Q: How does a binder grip a mostly helical site where greasy side chains, charged groups and exposed backbone lie side by side? Any polar group it covers loses water and needs a new partner. The target is a nucleotidyltransferase from an unclassified Candidatus Margulisiibacteriota bacterium, and the binder is a nanobody, numbered sequentially rather than by an antibody scheme.

Target: MQTPHQIQLDNFKNSFDRLVEVLERNIEDDDIVLDATIQRFEFTFENSWKTIKLVLKDQGIECLSPRECIKQAFRYGWILDEDTFLNLLEARNLTSHTYAKPIALTVYRTIKQNASAFEYLYKKIRELYL

Starting nanobody: QVQLQESGGGLVQPGGSLRLSCAASGSNFSSLDMGWYRQPPGKQREWVATILSDGSPLYADSVKGRFAISRDNAKNTVYLQMNDLKPEDTAVYYCNAVHLRGQSWGQGTQVTVSS

A: All the structures and binding effects here are computed predictions, and none is measured in a laboratory. In the starting model, the binder's framework residue Y37 rests against target F74 and hydrogen-bonds to the backbone of target L80, while framework W47 lies against target L80 and D81. The binding loops, CDR1, CDR2 and CDR3, supply the other contacts.

Q: The first design has V to E at position 98, in CDR3, where the valine sits against target G77. What happens?

A: It ranks lower than the start, and the model finds no reliable placement for it. A likely reason is that glutamate pays to bury its charge in a spot suited to a compact, nonpolar group.

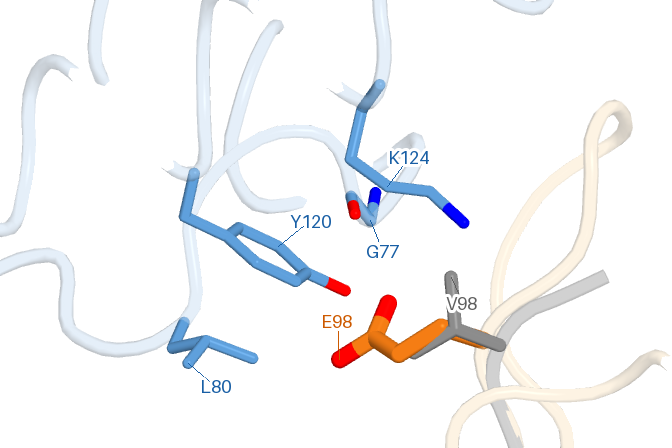
V to E at position 98, overlaid on the earlier pose, with the old side chain gray, the new one orange, and target G77, L80, Y120 and K124 blue. In every panel, a dashed line is a polar contact in that particular model; the description keeps to bonds found in a majority of the models.

Q: In CDR2, binder L52 leans on target Y120. What about L to Y at position 52?

A: The replacement is predicted to weaken binding. The pose becomes uncertain, so no new contacts can be assigned; the rigid ring may need more room than leucine does.

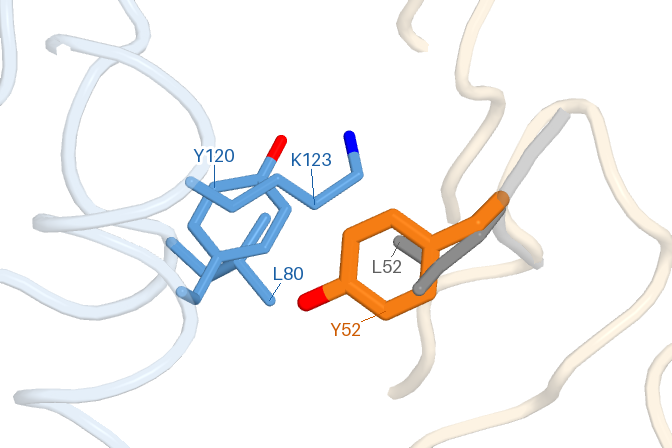
L to Y at position 52, overlaid on the earlier pose, with target L80, Y120 and K123.

Q: Binder G102, in CDR3, only grazes target Y76. How does G to A at position 102 fare?

A: The modelled interaction gets weaker, with no dependable pose. Even a methyl group may crowd this spot, or the loop may need a backbone shape that glycine adopts most easily.

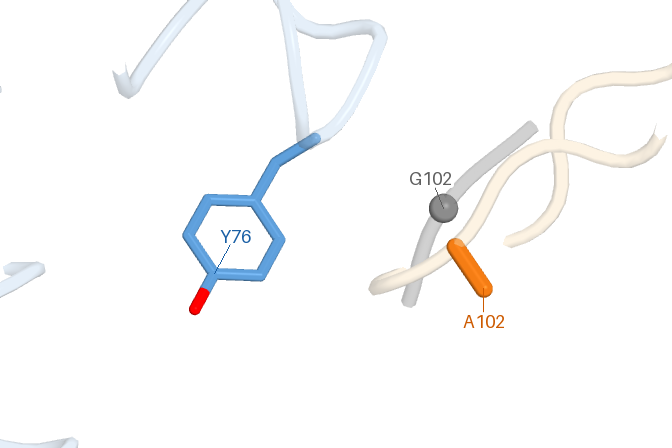
G to A at position 102, with target Y76.

Q: Binder D33, in CDR1, hydrogen-bonds to target Y120 and forms salt bridges with target K123 and K124. What does D to G at position 33 do?

A: It is predicted to diminish binding, and the binder's placement is left in doubt. Glycine has no side chain to pair with the lysines or the tyrosine hydroxyl, which probably explains the loss.

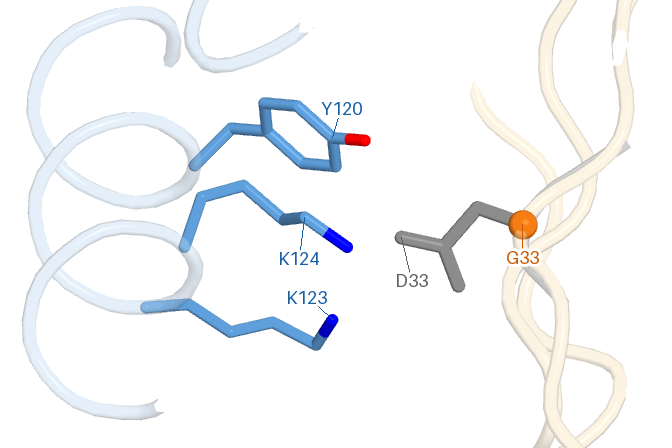
D to G at position 33, overlaid on the earlier pose, with target Y120, K123 and K124.

Q: Returning to the valine that lies against target G77, what about V to P at position 98?

A: This design ranks about level with the start, which remains the running best. Proline keeps the contact with G77. Like valine, and unlike glutamate, it is compact and nonpolar, which seems to be enough here.

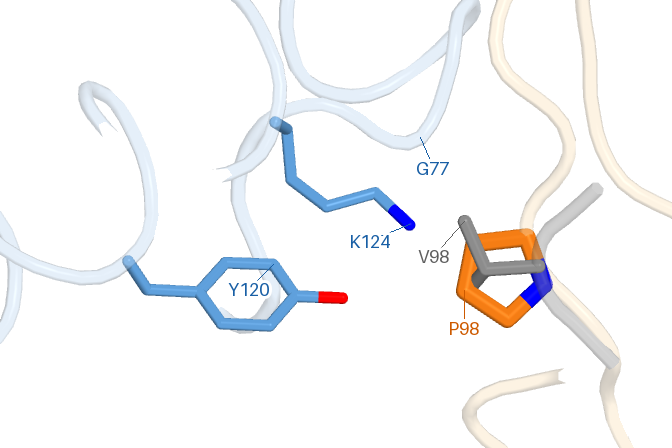
V to P at position 98, with target G77, Y120 and K124.

Q: Binder T50, in CDR2, rests on target L80. How does T to M at position 50 compare?

A: It ranks lower and yields no trustworthy pose. Methionine is chemically a reasonable partner for leucine, but it may be too long for the space that threonine fills.

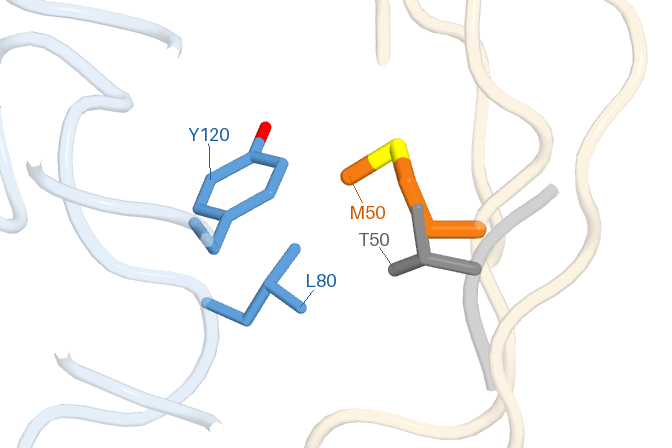
T to M at position 50, with target L80 and Y120.

Q: And D to E at position 33, where the aspartate engages target Y120, K123 and K124?

A: Predicted binding weakens, and the model cannot place the binder with confidence. Glutamate keeps the charge but adds a methylene group, so the exact reach of the carboxylate appears to matter too.

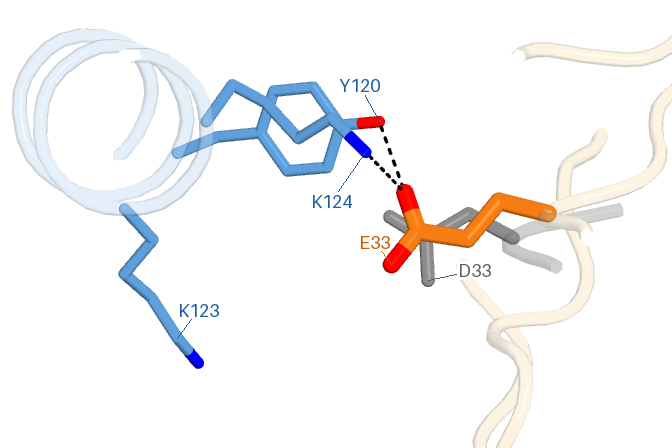
D to E at position 33, with target Y120, K123 and K124.

Q: Binder H99, in CDR3, has no consistent contact with the target. What follows from H to L at position 99?

A: The design ranks higher and becomes the running best, so L99 carries forward. The leucine only brushes target Y76, but the backbone of binder G102 gains a hydrogen bond to the backbone of Y76. The benefit is probably indirect, through how the loop sits.

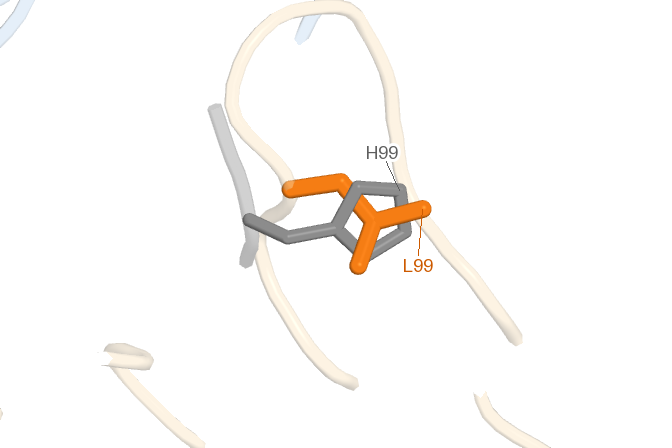
H to L at position 99, with no target residue near enough to draw.

Q: On that background, what about D to V at position 33, replacing the partner of target Y120, K123 and K124?

A: The modelled interaction gets much weaker, and no reliable pose emerges. Valine is close to aspartate in size, but its side chain offers neither charge nor hydrogen bonds. Together with the glycine and glutamate designs, this suggests a need for a short acidic residue.

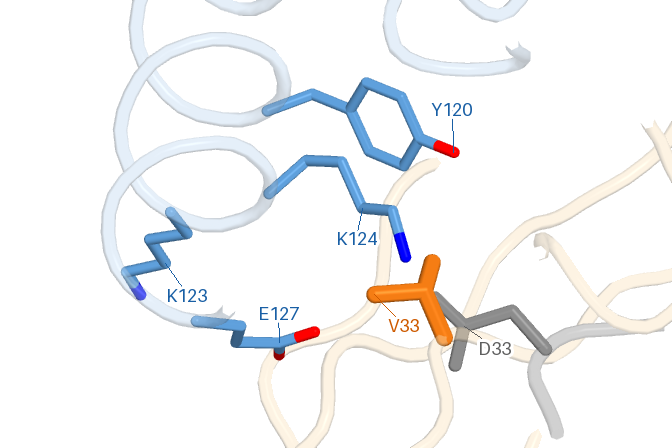
D to V at position 33, with target Y120, K123, K124 and E127.

Q: Binder L100, in CDR3, lies against target L128. What is the effect of L to R at position 100?

A: It is predicted to strengthen binding, and R100 joins L99 in the running best. The arginine makes only glancing contact with L128 in this model, so the contacts do not explain the gain.

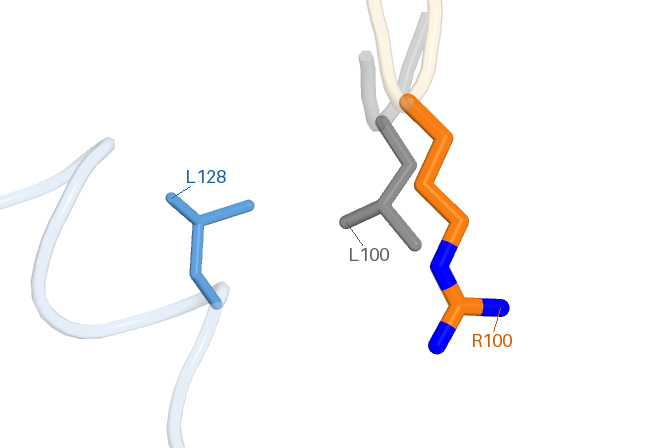
L to R at position 100, with target L128.

Q: In this running best, binder L99 has no persistent hold on the target. How does L to I at position 99 do?

A: Predicted binding is essentially unchanged, and leucine stays. Isoleucine just skims target Y76. These similarly sized nonpolar residues presumably support the loop about equally well.

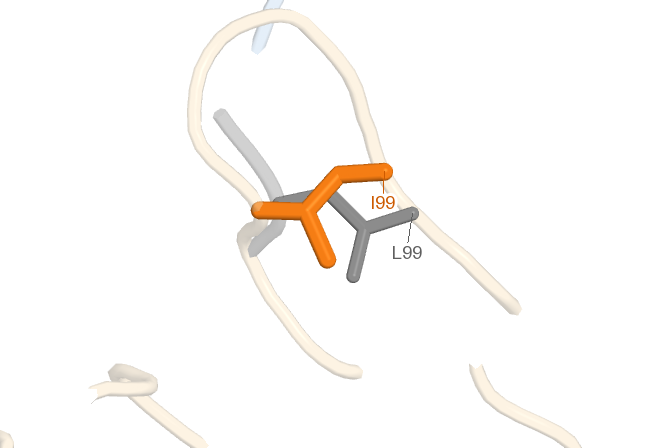
L to I at position 99, with no target residue close enough to show.

Q: Binder G102 now shares a backbone hydrogen bond with target Y76. What about G to N at position 102?

A: That design ranks far lower. The asparagine has no stable target contact, binder D33 and R101 lose their hydrogen bonds to target Y120 and Q59 respectively, and binder W105 comes off target F74. Binder R100 gains hydrogen bonds to target W78 and the backbone of target E127, but D33 now sits near the like charge of E127. Adding a side chain seems to reshape the loop and disturb distant contacts.

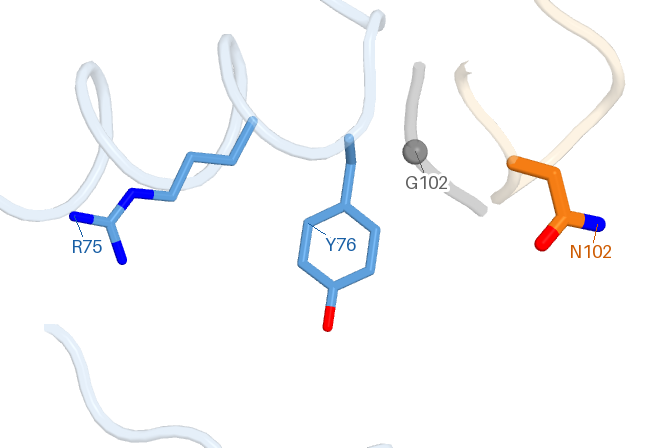
G to N at position 102, with target R75 and Y76.

Q: And G to Y at position 102, starting from the same glycine bonded to target Y76?

A: This replacement is predicted to diminish binding sharply. The tyrosine finds no lasting partner, and the same contacts of binder D33, R101 and W105 disappear, with D33 again near target E127. Binder L58 now meets target Y120, and the backbone of binder R100 bonds to target W78, without making up the loss. Such similar damage from different side chains points to the loss of glycine as the cause.

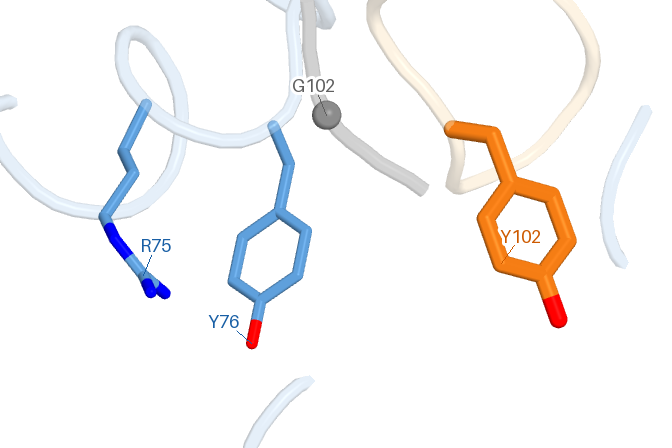
G to Y at position 102, with target R75 and Y76.

Q: Binder L52 still rests on target Y120. How does L to Y at position 52 fare with L99 and R100 in the binder?

A: It ranks far below the running best, again without a credible pose. Tyrosine loses on both backgrounds, which supports the idea of limited room beside Y120.

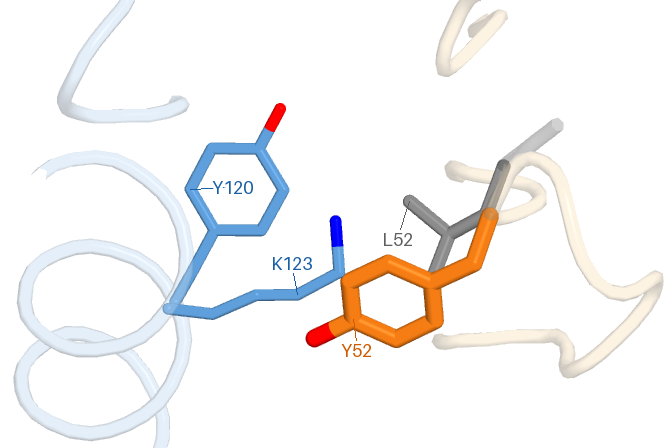
L to Y at position 52, with target Y120 and K123.

Q: What about L to P at position 99, where the leucine has no regular target partner?

A: The modelled interaction becomes far weaker. Proline lightly touches target K124, and binder R100 gains a hydrogen bond to the backbone of target E127, while binder R101 loses its bond to target Q59. Proline restricts the backbone and lacks an amide hydrogen, so it may distort the loop here, although it is tolerated at position 98.

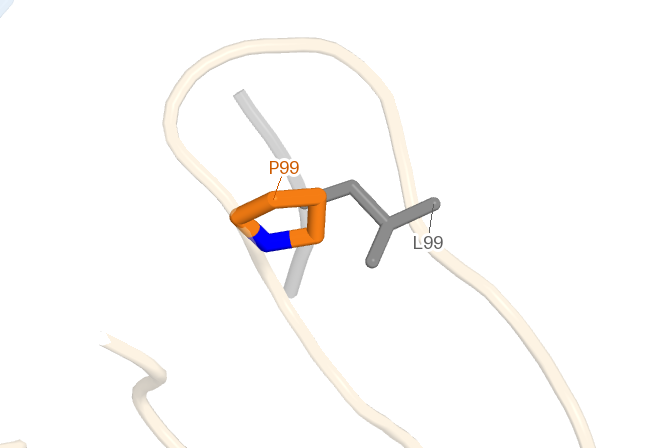
L to P at position 99, with no target residue within drawing range.

Q: Binder Q103, in CDR3, hydrogen-bonds to the backbone of target F74 and sits against target G77. What does Q to R at position 103 do?

A: It is predicted to boost binding, and R103 enters the running best. Arginine keeps those contacts, adds a hydrogen bond to the backbone of target I79, and lies against F74. Its longer chain and guanidinium group, a generous hydrogen-bond donor, probably reach backbone carbonyls that glutamine cannot span.

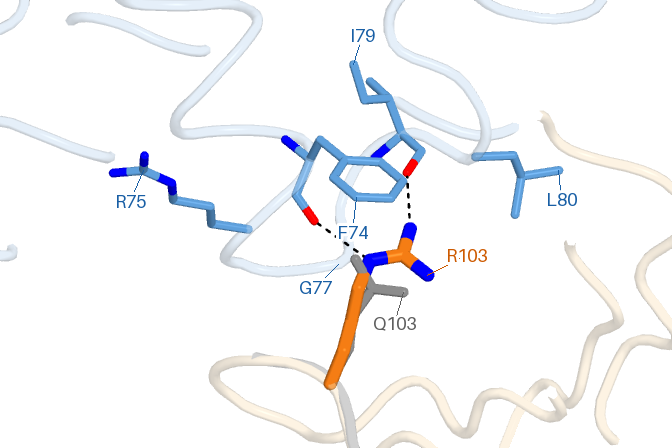
Q to R at position 103, with target F74, R75, G77, I79 and L80.

Q: With R103 in place, what about G to D at position 102, where glycine bonds to the backbone of target Y76?

A: The replacement is predicted to weaken binding greatly. The aspartate merely grazes target R75, and the bond to Y76 is gone. Binder D33 loses its links to target Y120 and K123, and binder L58 contacts Y120 in place of L52. Even a charge complementary to R75 apparently cannot substitute for glycine's small size or flexibility.

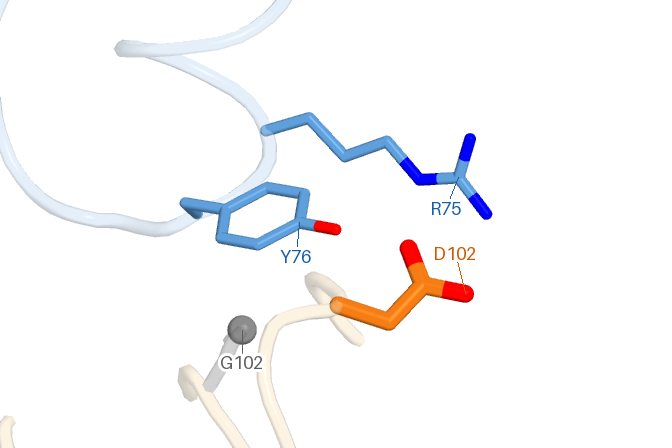
G to D at position 102, with target R75 and Y76.

Q: Which design ranks highest overall?

A: The one combining H to L at position 99, L to R at position 100 and Q to R at position 103. It ranks far higher than the start, and its interface is predicted with confidence.

Final nanobody: QVQLQESGGGLVQPGGSLRLSCAASGSNFSSLDMGWYRQPPGKQREWVATILSDGSPLYADSVKGRFAISRDNAKNTVYLQMNDLKPEDTAVYYCNAVLRRGRSWGQGTQVTVSS

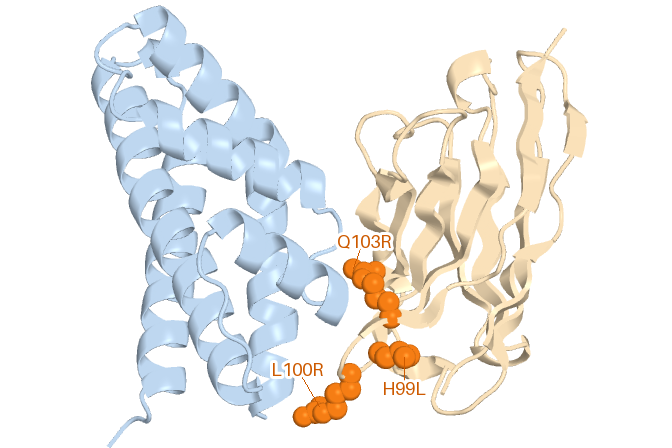
The whole final complex, with the target pale blue, the binder pale orange, and the side chains that differ from the start as orange spheres.

Q: What does this target want from a binder?

A: The predictions favor a short acid at binder position 33, where aspartate meets target Y120, K123 and K124. They also favor modest side chains at the packing sites: T50 on target L80, L52 on target Y120, and valine or proline at 98 on target G77. The binder's framework aromatics Y37, W47 and W105 cover target F74, L80 and D81, though no replacement tests them.

In CDR3, they favor leucine or isoleucine at 99 and glycine at 102, whose backbone pairs with that of target Y76. Arginine suits 103, bonding to the backbone of target F74 and I79, and also 100, where in the final model it rests on target L128 and bonds to its backbone. Binder R101, never varied, hydrogen-bonds to target Q59.

The predictions disfavor removing or lengthening the acid at 33, extra bulk at 50 or 52, glutamate at 98, proline at 99, and every side chain tried at 102.